How does a binder hold a surface where greasy side chains lie among charges of both signs? This site on a LytTr DNA-binding domain protein from Fructobacillus offers nonpolar patches on its strands, acidic groups and arginines. Covering it displaces water, so buried polar groups need new partners. Our binder is a nanobody. All structures here are modelled, and every effect on binding is a computational judgement of the interface, not a measurement.

Target sequence: MKSHFHANHNLGPDEIEVTVSAADQGPVVNQLLDYLDAFQTSQPTVLTVKTADEIRLIKIDDIIYVTILEDILSIVTKTTVIEVRERLAHFQARTNPQKFVQISRHALINLDHLTSLSNSFSGNMTAHLLGNHQVTVSRRYVKNLTQRFGL

Starting nanobody: QVQLVESGGGSAQPGGSLRLSCAVSGSISFNLKMGWFRQAPGKQRELVARINGISGSINYADSVKGRFTISRDNGWNTVYLQSNSLKPEDSAVYYCNVLGIPEEYDEEEDYWGQGTQVTVSS

Computed backbone of the complex, before any changes:
């Protein structure tokens, strides 16, 4: 796939026009067009979660990682941990799959807060996150994470 | 391999106190709950107290609220149950429990101790 930038002075300062050129409109072209549509869609900045006692508003950028045990999701933020009854896949769908990456059957990390990766036992890795948090990347999920960095 | 060893059980008079301890060995990667369950003869095993390793939130059975206190050391190597104002109804085998995800596997696993008897005289 090749890409080129061309200035177009007829566009507004924040407008982008993307032209996809191919021999025909096949499945790969449709996937690319779907990706471009999602890129233009406004991203949520705040989540609403229903805890046992209240409805909480959480800034997505404050979320460092989430983990689930016994159907209780722990949302680890920069300042606190919030517990909700919510499935991991449901939480991921309400956020941004490009930002929140699954790193085990039980956890998602926010890539914006990932500071480093190190090797761990048996093909696992350790994700080092903002605030000195460390989470294990299960060996089955390592490619989900490393593919995001072109590794 | 996670192993749990309880201690501190025994006999008490009504209104007395016992402190149960559970020594935890082995490795669990990051997400866990630790606590105590009990089983009296002819009854199902029931929750007594449990603490979440991530949030620190604690869940007590209604029957022990205000009388029992769960705690742990900084390294999660030992979990304690301070059992005050004991009643004959508290007589049971008390089991330490860890629910967690071992570092080598990506699955929730329950680990149980062998149990320690608590007997409160009537």
């Amino acid at each position: 796939m090749k890409s080129h930038f061309h200035a177009n002075h007829n566009l507004g300062p924040d407008e982008i026009e993307v032209t996809v050129s191919a021999a025909d409109q096949g499945p790969v072209v449709n996937q690319l067009l779907d990706y471009l549509d999602a890129f233009q869609t406004s991203q949520p900045t705040v989540l609403t979660v229903k805890t046992a006692d209240e409805i909480r508003l959480i800034k997505i950028d404050d979320i460092i990682y989430v983990t689930i045990l016994e159907d209780i999701l722990s949302i680890v933020t920069k300042t606190t941990v919030i517990e909700v009854r919510e499935r991991l896949a449901h939480f991921q769908a309400r956020t941004n799959p490009q930002k929140f990456v699954q790193i085990s059957r039980h956890a998602l990390i926010n890539l914006d807060h990932l500071t480093s990766l190190s090797n761990s036992f048996s093909g696992n890795m350790t994700a080092h996150l903002l605030g000195n948090h460390q989470v294990t990347v299960s060996r089955r999920y390592v490619k989900n994470l490393t593919q995001r960095f072109g590794l | 391999q996670v192993q749990l060893v309880e201690s501190g059980g025994g006999s008490a008079q009504p209104g007395g106190s016992l402190r149960l301890s559970c020594a935890v060995s082995g490795s669990i990667s990051f997400n866990l709950k630790m606590g105590w369950f009990r089983q009296a003869p002819g009854k199902q095993r029931e929750l007594v107290a449990r603490i979440n390793g991530i949030s620190g939130s604690i869940n007590y059975a209604d029957s022990v609220k205000g009388r029992f206190t769960i705690s742990r050391d900084n390294g999660w190597n030992t979990v304690y149950l301070q059992s005050n104002s004991l009643k004959p109804e508290d007589s049971a085998v008390y089991y330490c429990n860890v629910l967690g995800i071992p570092e080598e596997y990506d699955e929730e696993e329950d680990y149980w101790g062998q149990g320690t008897q608590v007997t409160v005289s009537s």

Numbering runs sequentially along each chain, not by an antibody scheme. Substitutions are always in the binder, and each mutant is compared with the template, the best design so far.

## Mutant 1

Q: Ser55 in CDR2 touches target Val81 and hydrogen-bonds to target Glu83. In CDR3, Ile101 rests against target Leu69 and His106, and the Glu104 backbone bonds to target Arg139. What does p.Ser55Thr/p.Ile101Val/p.Glu104Lys do?

A: Predicted affinity falls sharply, and the binder cannot be placed reliably. Lysine near an arginine may be repelled, but the three substitutions cannot be judged separately.

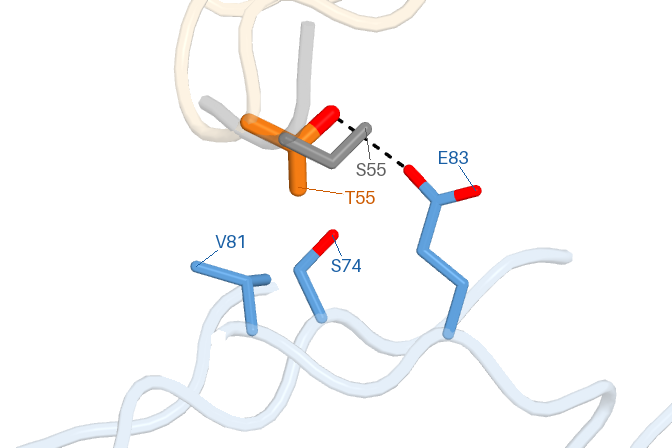
The p.Ser55Thr site with target Ser74, Val81 and Glu83, with the old side chain gray, the new one orange and target residues blue. In every panel, a dashed line is a polar contact in that particular model; the text goes by what most predictions agree on, which may be fewer bonds.

## Mutant 2

Q: Asn52 hydrogen-bonds to target Glu83, Asp106 to target His106 and the Arg105 backbone, and Glu108 to the backbone of target Glu70. How does p.Asn52His/p.Asp106His/p.Glu108Trp fare?

A: The predicted effect is strongly negative, leaving no trustworthy pose. Rings may fit poorly where smaller polar groups meet the target, though no single culprit is identifiable.

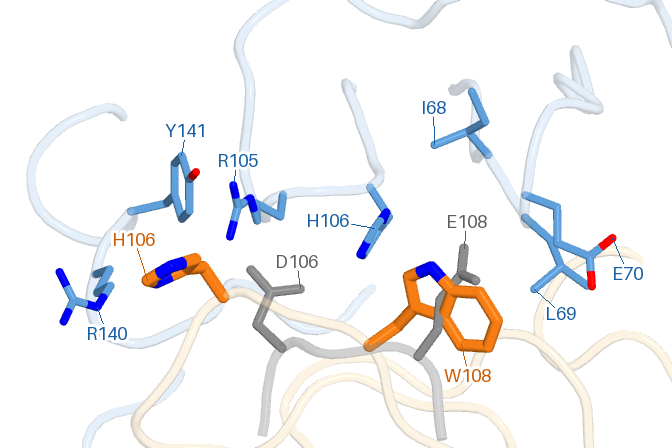
The p.Asp106His/p.Glu108Trp sites, with target residues including Leu69, Glu70, Arg105 and His106.

## Mutant 3

Q: Ile54 lies against target Ser74 and Val81, Ser57 hydrogen-bonds to target Glu83, and Asp106 nestles among target Ser104, Arg105, His106 and Ser138. What follows from p.Ile54Thr/p.Ser57Pro/p.Asp106Asn?

A: It is predicted to weaken binding greatly, and new contacts cannot be assigned. Asparagine keeps aspartate's shape without its charge, which may matter beside an arginine, but proline could also distort CDR2.

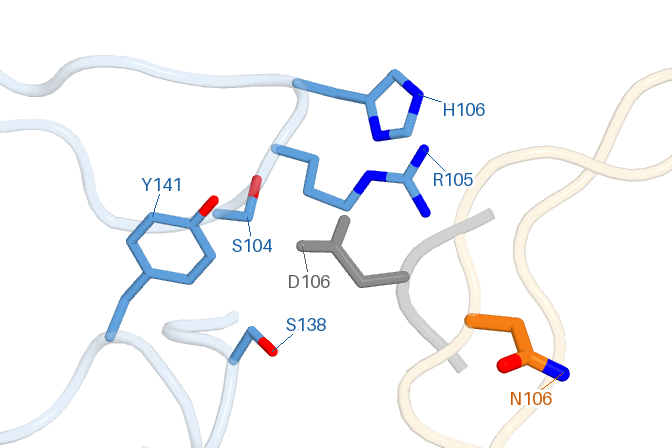
The p.Asp106Asn site laid onto the template's pose, with target Ser104, Arg105, His106 and Ser138.

## Mutant 4

Q: Phe30 in CDR1 covers target Thr67, Ala107 and Thr136, while Ser55 and Ser57 bond to target Glu83. Which way does p.Phe30Ser/p.Ser55Gln/p.Ser57Asn move the prediction?

A: Predicted affinity falls. Gln55 reaches the backbone of target Val81, but Ser30 and Asn57 make no lasting contact, and binder Arg50 loses its salt bridge to target Glu70. Removing the ring plausibly contributes.

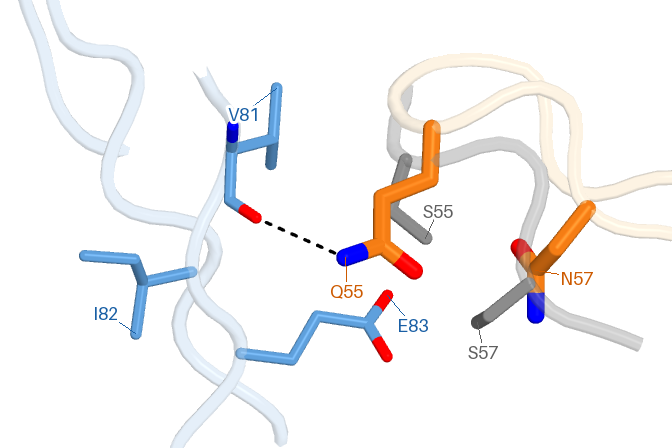
The p.Ser55Gln/p.Ser57Asn sites with target Val81, Ile82 and Glu83.

## Mutant 5

Q: Ile54 touches target Ser74 and Val81, Leu99 in CDR3 touches target Leu69 and Glu70, and Glu109 has no regular target partner. What about p.Ile54Val/p.Leu99Arg/p.Glu109Tyr?

A: Predicted affinity rises, and this becomes the template. Arg99 forms a salt bridge with target Glu70, Val54 still meets target Ser74, and Tyr109 stays unengaged. Pairing the acid with a positive charge is an attractive explanation, although it is not tested alone.

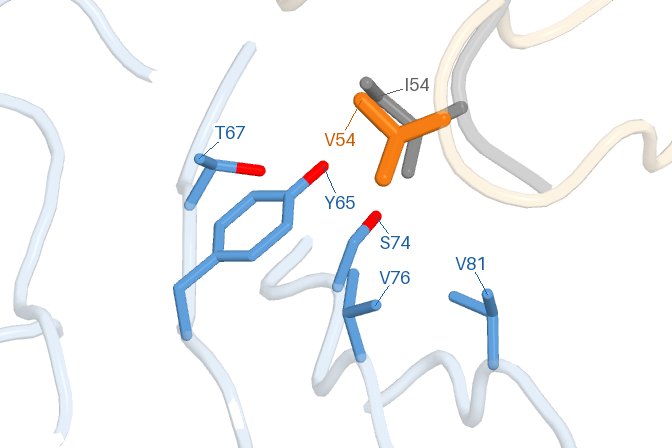
The p.Ile54Val site with target Tyr65, Thr67, Ser74, Val76 and Val81.

## Mutant 6

Q: Glu103 touches target Thr136, Asp106 bonds to target Arg105 and His106, and Glu107 forms a salt bridge with that arginine. What happens with p.Glu103Ser/p.Asp106Gln/p.Glu107Lys?

A: The predicted effect is large and negative, with no dependable binding geometry. Removing three acids and adding a base probably spoils CDR3's match to this basic region.

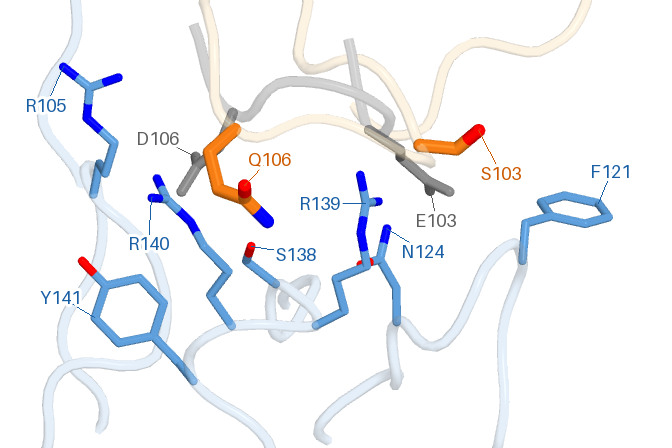
The p.Glu103Ser/p.Asp106Gln sites laid onto the template's pose, with target residues including Arg105, Asn124, Ser138 and Arg139.

## Mutant 7

Q: In this template Phe30 only grazes target Gln134, Gly100 brushes target Leu69, and Pro102 makes no consistent contact. What do you expect of p.Phe30Tyr/p.Gly100Ala/p.Pro102Asp?

A: It is predicted to strengthen binding, and all three substitutions enter the template. Tyr30 settles against target Thr67 and Val135, while Ala100 and Asp102 add no contacts. Binder Glu103 gains a hydrogen bond to target Thr136, and binder Glu104 a salt bridge to target Arg139. Better ring seating or a reshaped, more acidic CDR3 could be responsible.

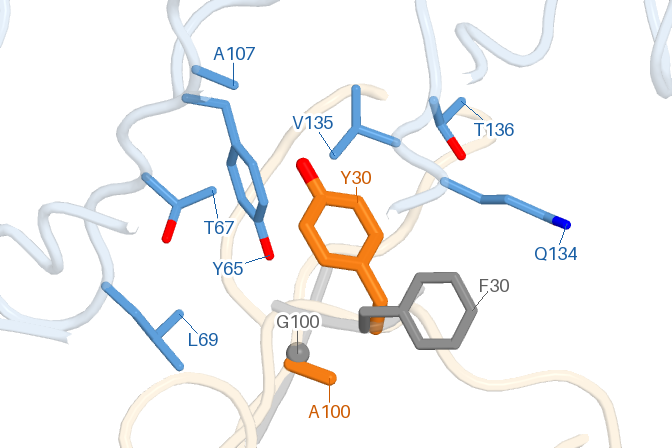
The p.Phe30Tyr/p.Gly100Ala sites, with target residues including Thr67, Leu69, Gln134 and Val135.

## Mutant 8

Q: Asn52 in CDR2 hydrogen-bonds to target Glu83. What does p.Asn52Leu, similar in size but nonpolar, do?

A: Predicted affinity falls. Leu52 still touches the glutamate but cannot donate a side-chain hydrogen bond. Covering a carboxylate without satisfying it likely costs more than the packing gained elsewhere returns.

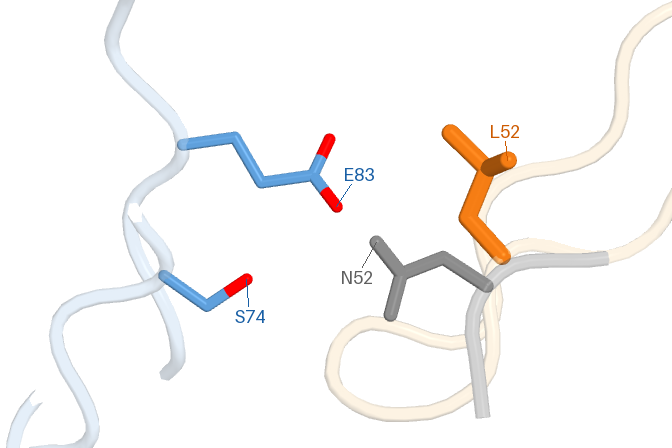
The p.Asn52Leu site with target Ser74 and Glu83.

## Mutant 9

Q: Glu108 leans on target Leu69 and bonds to the backbone of target Glu70. How does p.Glu108Trp behave alone?

A: The predicted effect is negative. Trp108 contacts target Ile68, Leu69 and His106 and hydrogen-bonds to that histidine, yet the bond to target Glu70 disappears, as does a backbone bond from binder Asp106 to target Arg105. Broader contact apparently does not repay these losses.

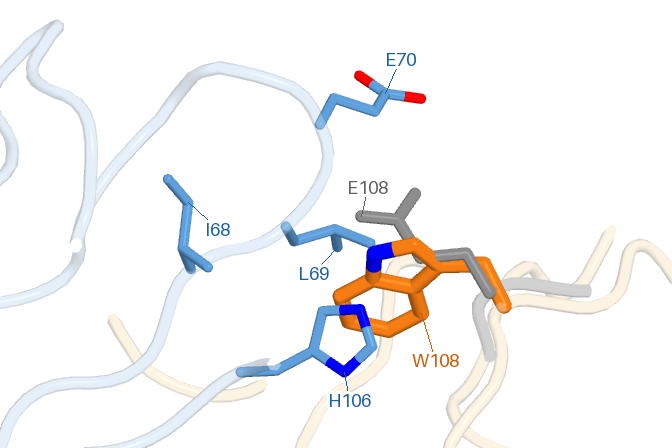
The p.Glu108Trp site with target Ile68, Leu69, Glu70 and His106.

## Mutant 10

Q: Val54 touches target Ser74, Glu103 hydrogen-bonds to target Thr136, and Glu104 holds target Arg139 through both backbone and charge. Where does p.Val54Gln/p.Glu103Asn/p.Glu104Asn lead?

A: It is predicted to weaken binding. Gln54 gains a hydrogen bond to target Tyr65 and Asn104 meets target Phe121, but the bond to target Thr136 and the salt bridge are gone. The shorter, neutral CDR3 side chains may be at fault, or glutamine may suit position 54 poorly.

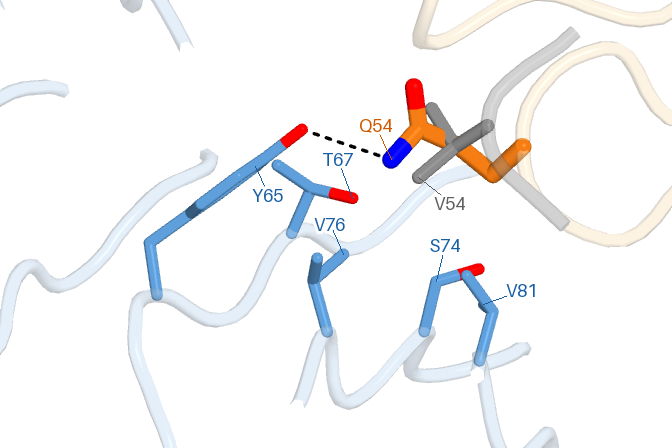
The p.Val54Gln site, with target residues including Tyr65, Thr67 and Ser74.

## Mutant 11

Q: Leu32 in CDR1 makes only glancing contact with target Leu69. What comes of p.Leu32Phe?

A: The predicted effect is positive, and Phe32 joins the template. Its own contact stays marginal, but binder Tyr30, Asn31 and Glu104 now reach target Thr136, Leu69 and Phe121, respectively. The larger ring may work indirectly, bracing the loops from within.

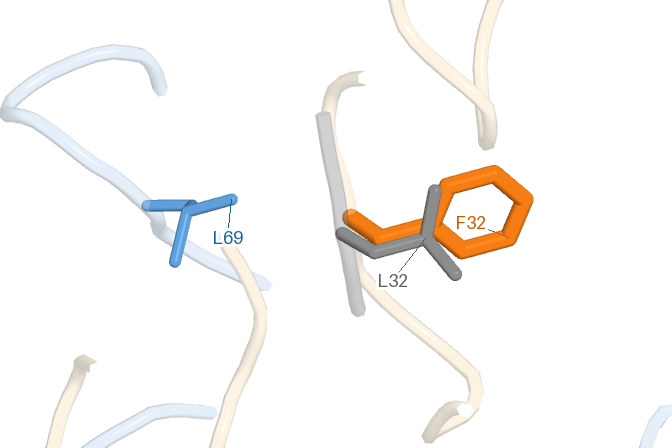
The p.Leu32Phe site with target Leu69.

## Mutant 12

Q: Glu104 now touches target Phe121, hydrogen-bonds to target Ser122 and bonds through its backbone to target Arg139. What does p.Glu104Gln do?

A: Predicted affinity is essentially unchanged, so the template keeps glutamate. Gln104 retains only the backbone bond, suggesting that the side-chain contacts and charge add little here.

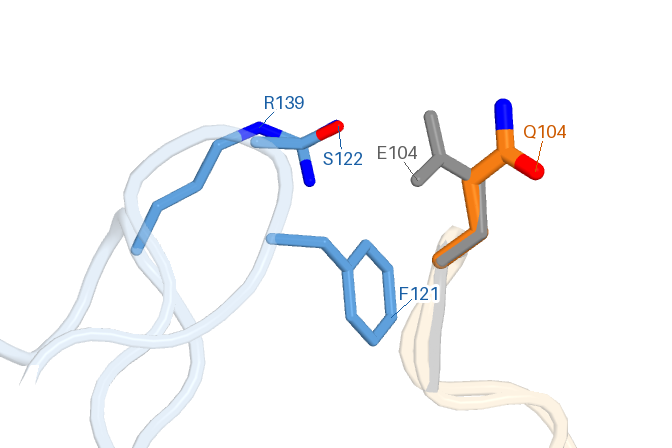
The p.Glu104Gln site with target Phe121, Ser122 and Arg139.

## Mutant 13

Q: Lys33 in CDR1 lies along target Leu69 and forms a salt bridge with target Glu70. How does p.Lys33Arg compare?

A: The predicted effect is roughly neutral, and lysine stays. Arg33 still touches target Leu69 and exchanges the salt bridge for a hydrogen bond to that leucine's backbone, perhaps an even trade.

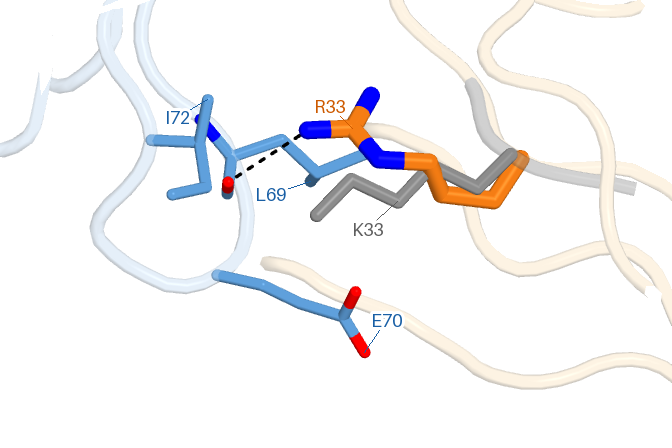
The p.Lys33Arg site with target Leu69, Glu70 and Ile72.

## Mutant 14

Q: Ala100 in CDR3 just skims target Leu69. What results from the bulkier p.Ala100Val?

A: Predicted binding is about the same, and the template stands. Val100 also only skims the leucine, so the added carbons seem to find nothing to cover. Binder Ser57 loses its bond to target Glu83 without evident cost.

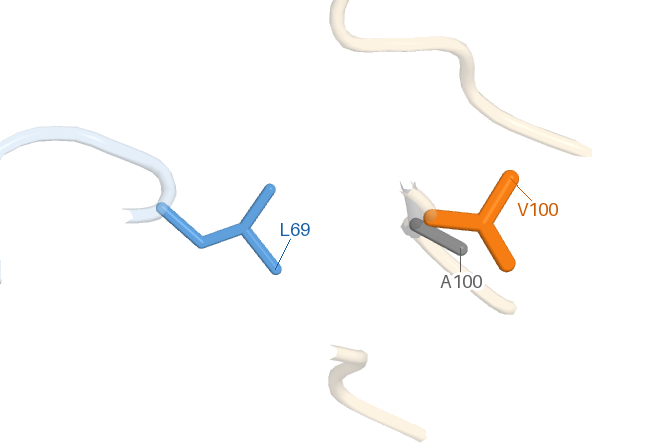
The p.Ala100Val site with target Leu69.

## Mutant 15

Q: Ser55 meets target Val81 and Glu83, Ala100 borders target Leu69, and Glu104 engages target Phe121, Ser122 and Arg139. What is your call on p.Ser55Tyr/p.Ala100Phe/p.Glu104Pro?

A: Predicted affinity falls steeply, and no credible complex emerges. Proline restricts the backbone and removes its amide hydrogen, which could break the bond to target Arg139. Either new aromatic ring might also crowd the interface.

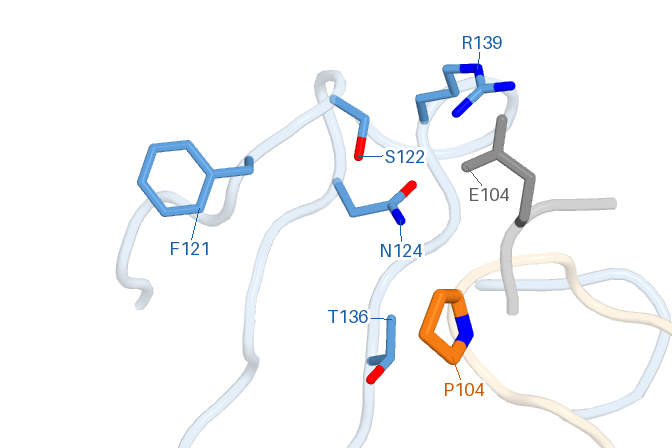
The p.Glu104Pro site, with target residues including Phe121, Ser122 and Arg139.

## Mutant 16

Q: Ser57 in CDR2 hydrogen-bonds to target Glu83. What happens with p.Ser57Phe?

A: Predicted affinity holds about level, and serine remains in the template. Phe57 rests against the glutamate without bonding to it. This hydrogen bond seems dispensable, perhaps because binder Asn52 and Ser55 already serve that acid.

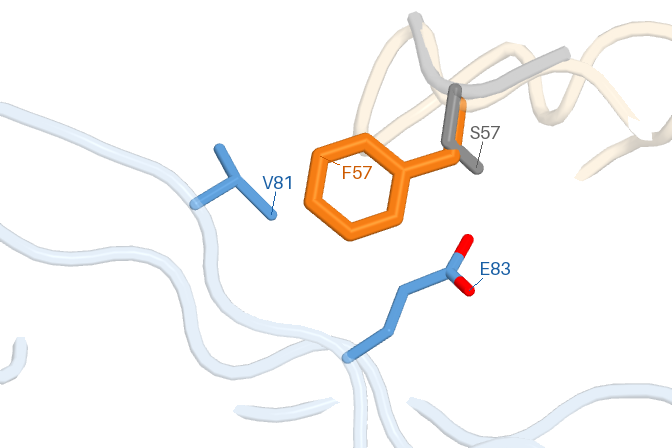
The p.Ser57Phe site with target Val81 and Glu83.

## Mutant 17

Q: Lys33 touches target Leu69 and pairs its charge with target Glu70. What does p.Lys33His bring?

A: No appreciable change in binding is predicted, and the template is kept. His33 touches both residues and hydrogen-bonds to the glutamate. With binder Arg50 and Arg99 supplying positive charge, a salt bridge here may be redundant.

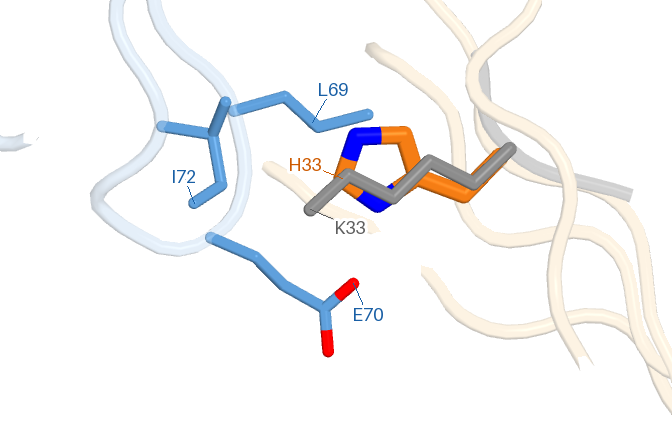
The p.Lys33His site with target Leu69, Glu70 and Ile72.

## What the predictions favor

The best design is mutant 11, predicted to bind far better than the starting nanobody. It carries p.Phe30Tyr/p.Leu32Phe/p.Ile54Val/p.Leu99Arg/p.Gly100Ala/p.Pro102Asp/p.Glu109Tyr.

Final sequence: QVQLVESGGGSAQPGGSLRLSCAVSGSISYNFKMGWFRQAPGKQRELVARINGVSGSINYADSVKGRFTISRDNGWNTVYLQSNSLKPEDSAVYYCNVRAIDEEYDEEYDYWGQGTQVTVSS

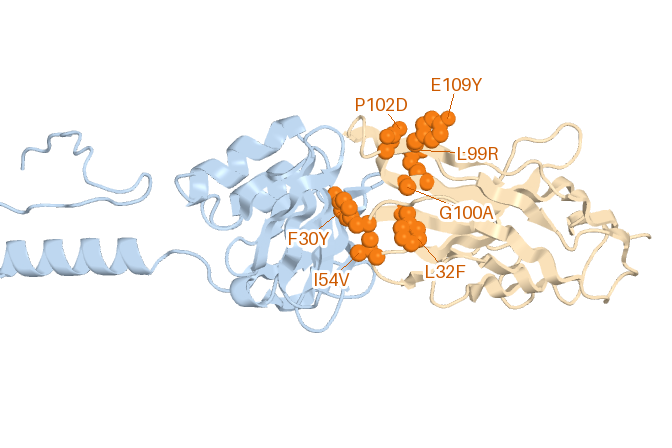
The whole final complex, with the target pale blue, the binder pale orange and side chains that differ from the start as orange spheres.

In CDR1, the predictions favor an aromatic ring at binder position 30, lying over target Tyr65, Thr67, Val135 and Thr136, beside binder Asn31, which bonds to target Thr67 and the Ile68 backbone. They also favor binder Phe32, the only gain isolated by a single substitution, although it hardly meets the target.

Around the target's acids, they favor complementary polar groups: binder Arg50 and Arg99 for target Glu70, and compact donors, binder Asn52 and Ser55, for target Glu83. Nearby, binder Val54 supplies modest nonpolar contact. Toward the basic region they favor an acidic CDR3, with Asp106 at target Arg105 and His106, flanked by Glu103 at target Thr136 and Glu108 at the target Glu70 backbone, though the evidence for positions 103 and 106 comes from combined substitutions.

Binder positions 33, 57, 100 and 104 tolerate some variation. The predictions discourage leucine at 52, tryptophan at 108, and combinations that strip acids from CDR3 or put proline at contacting loop positions.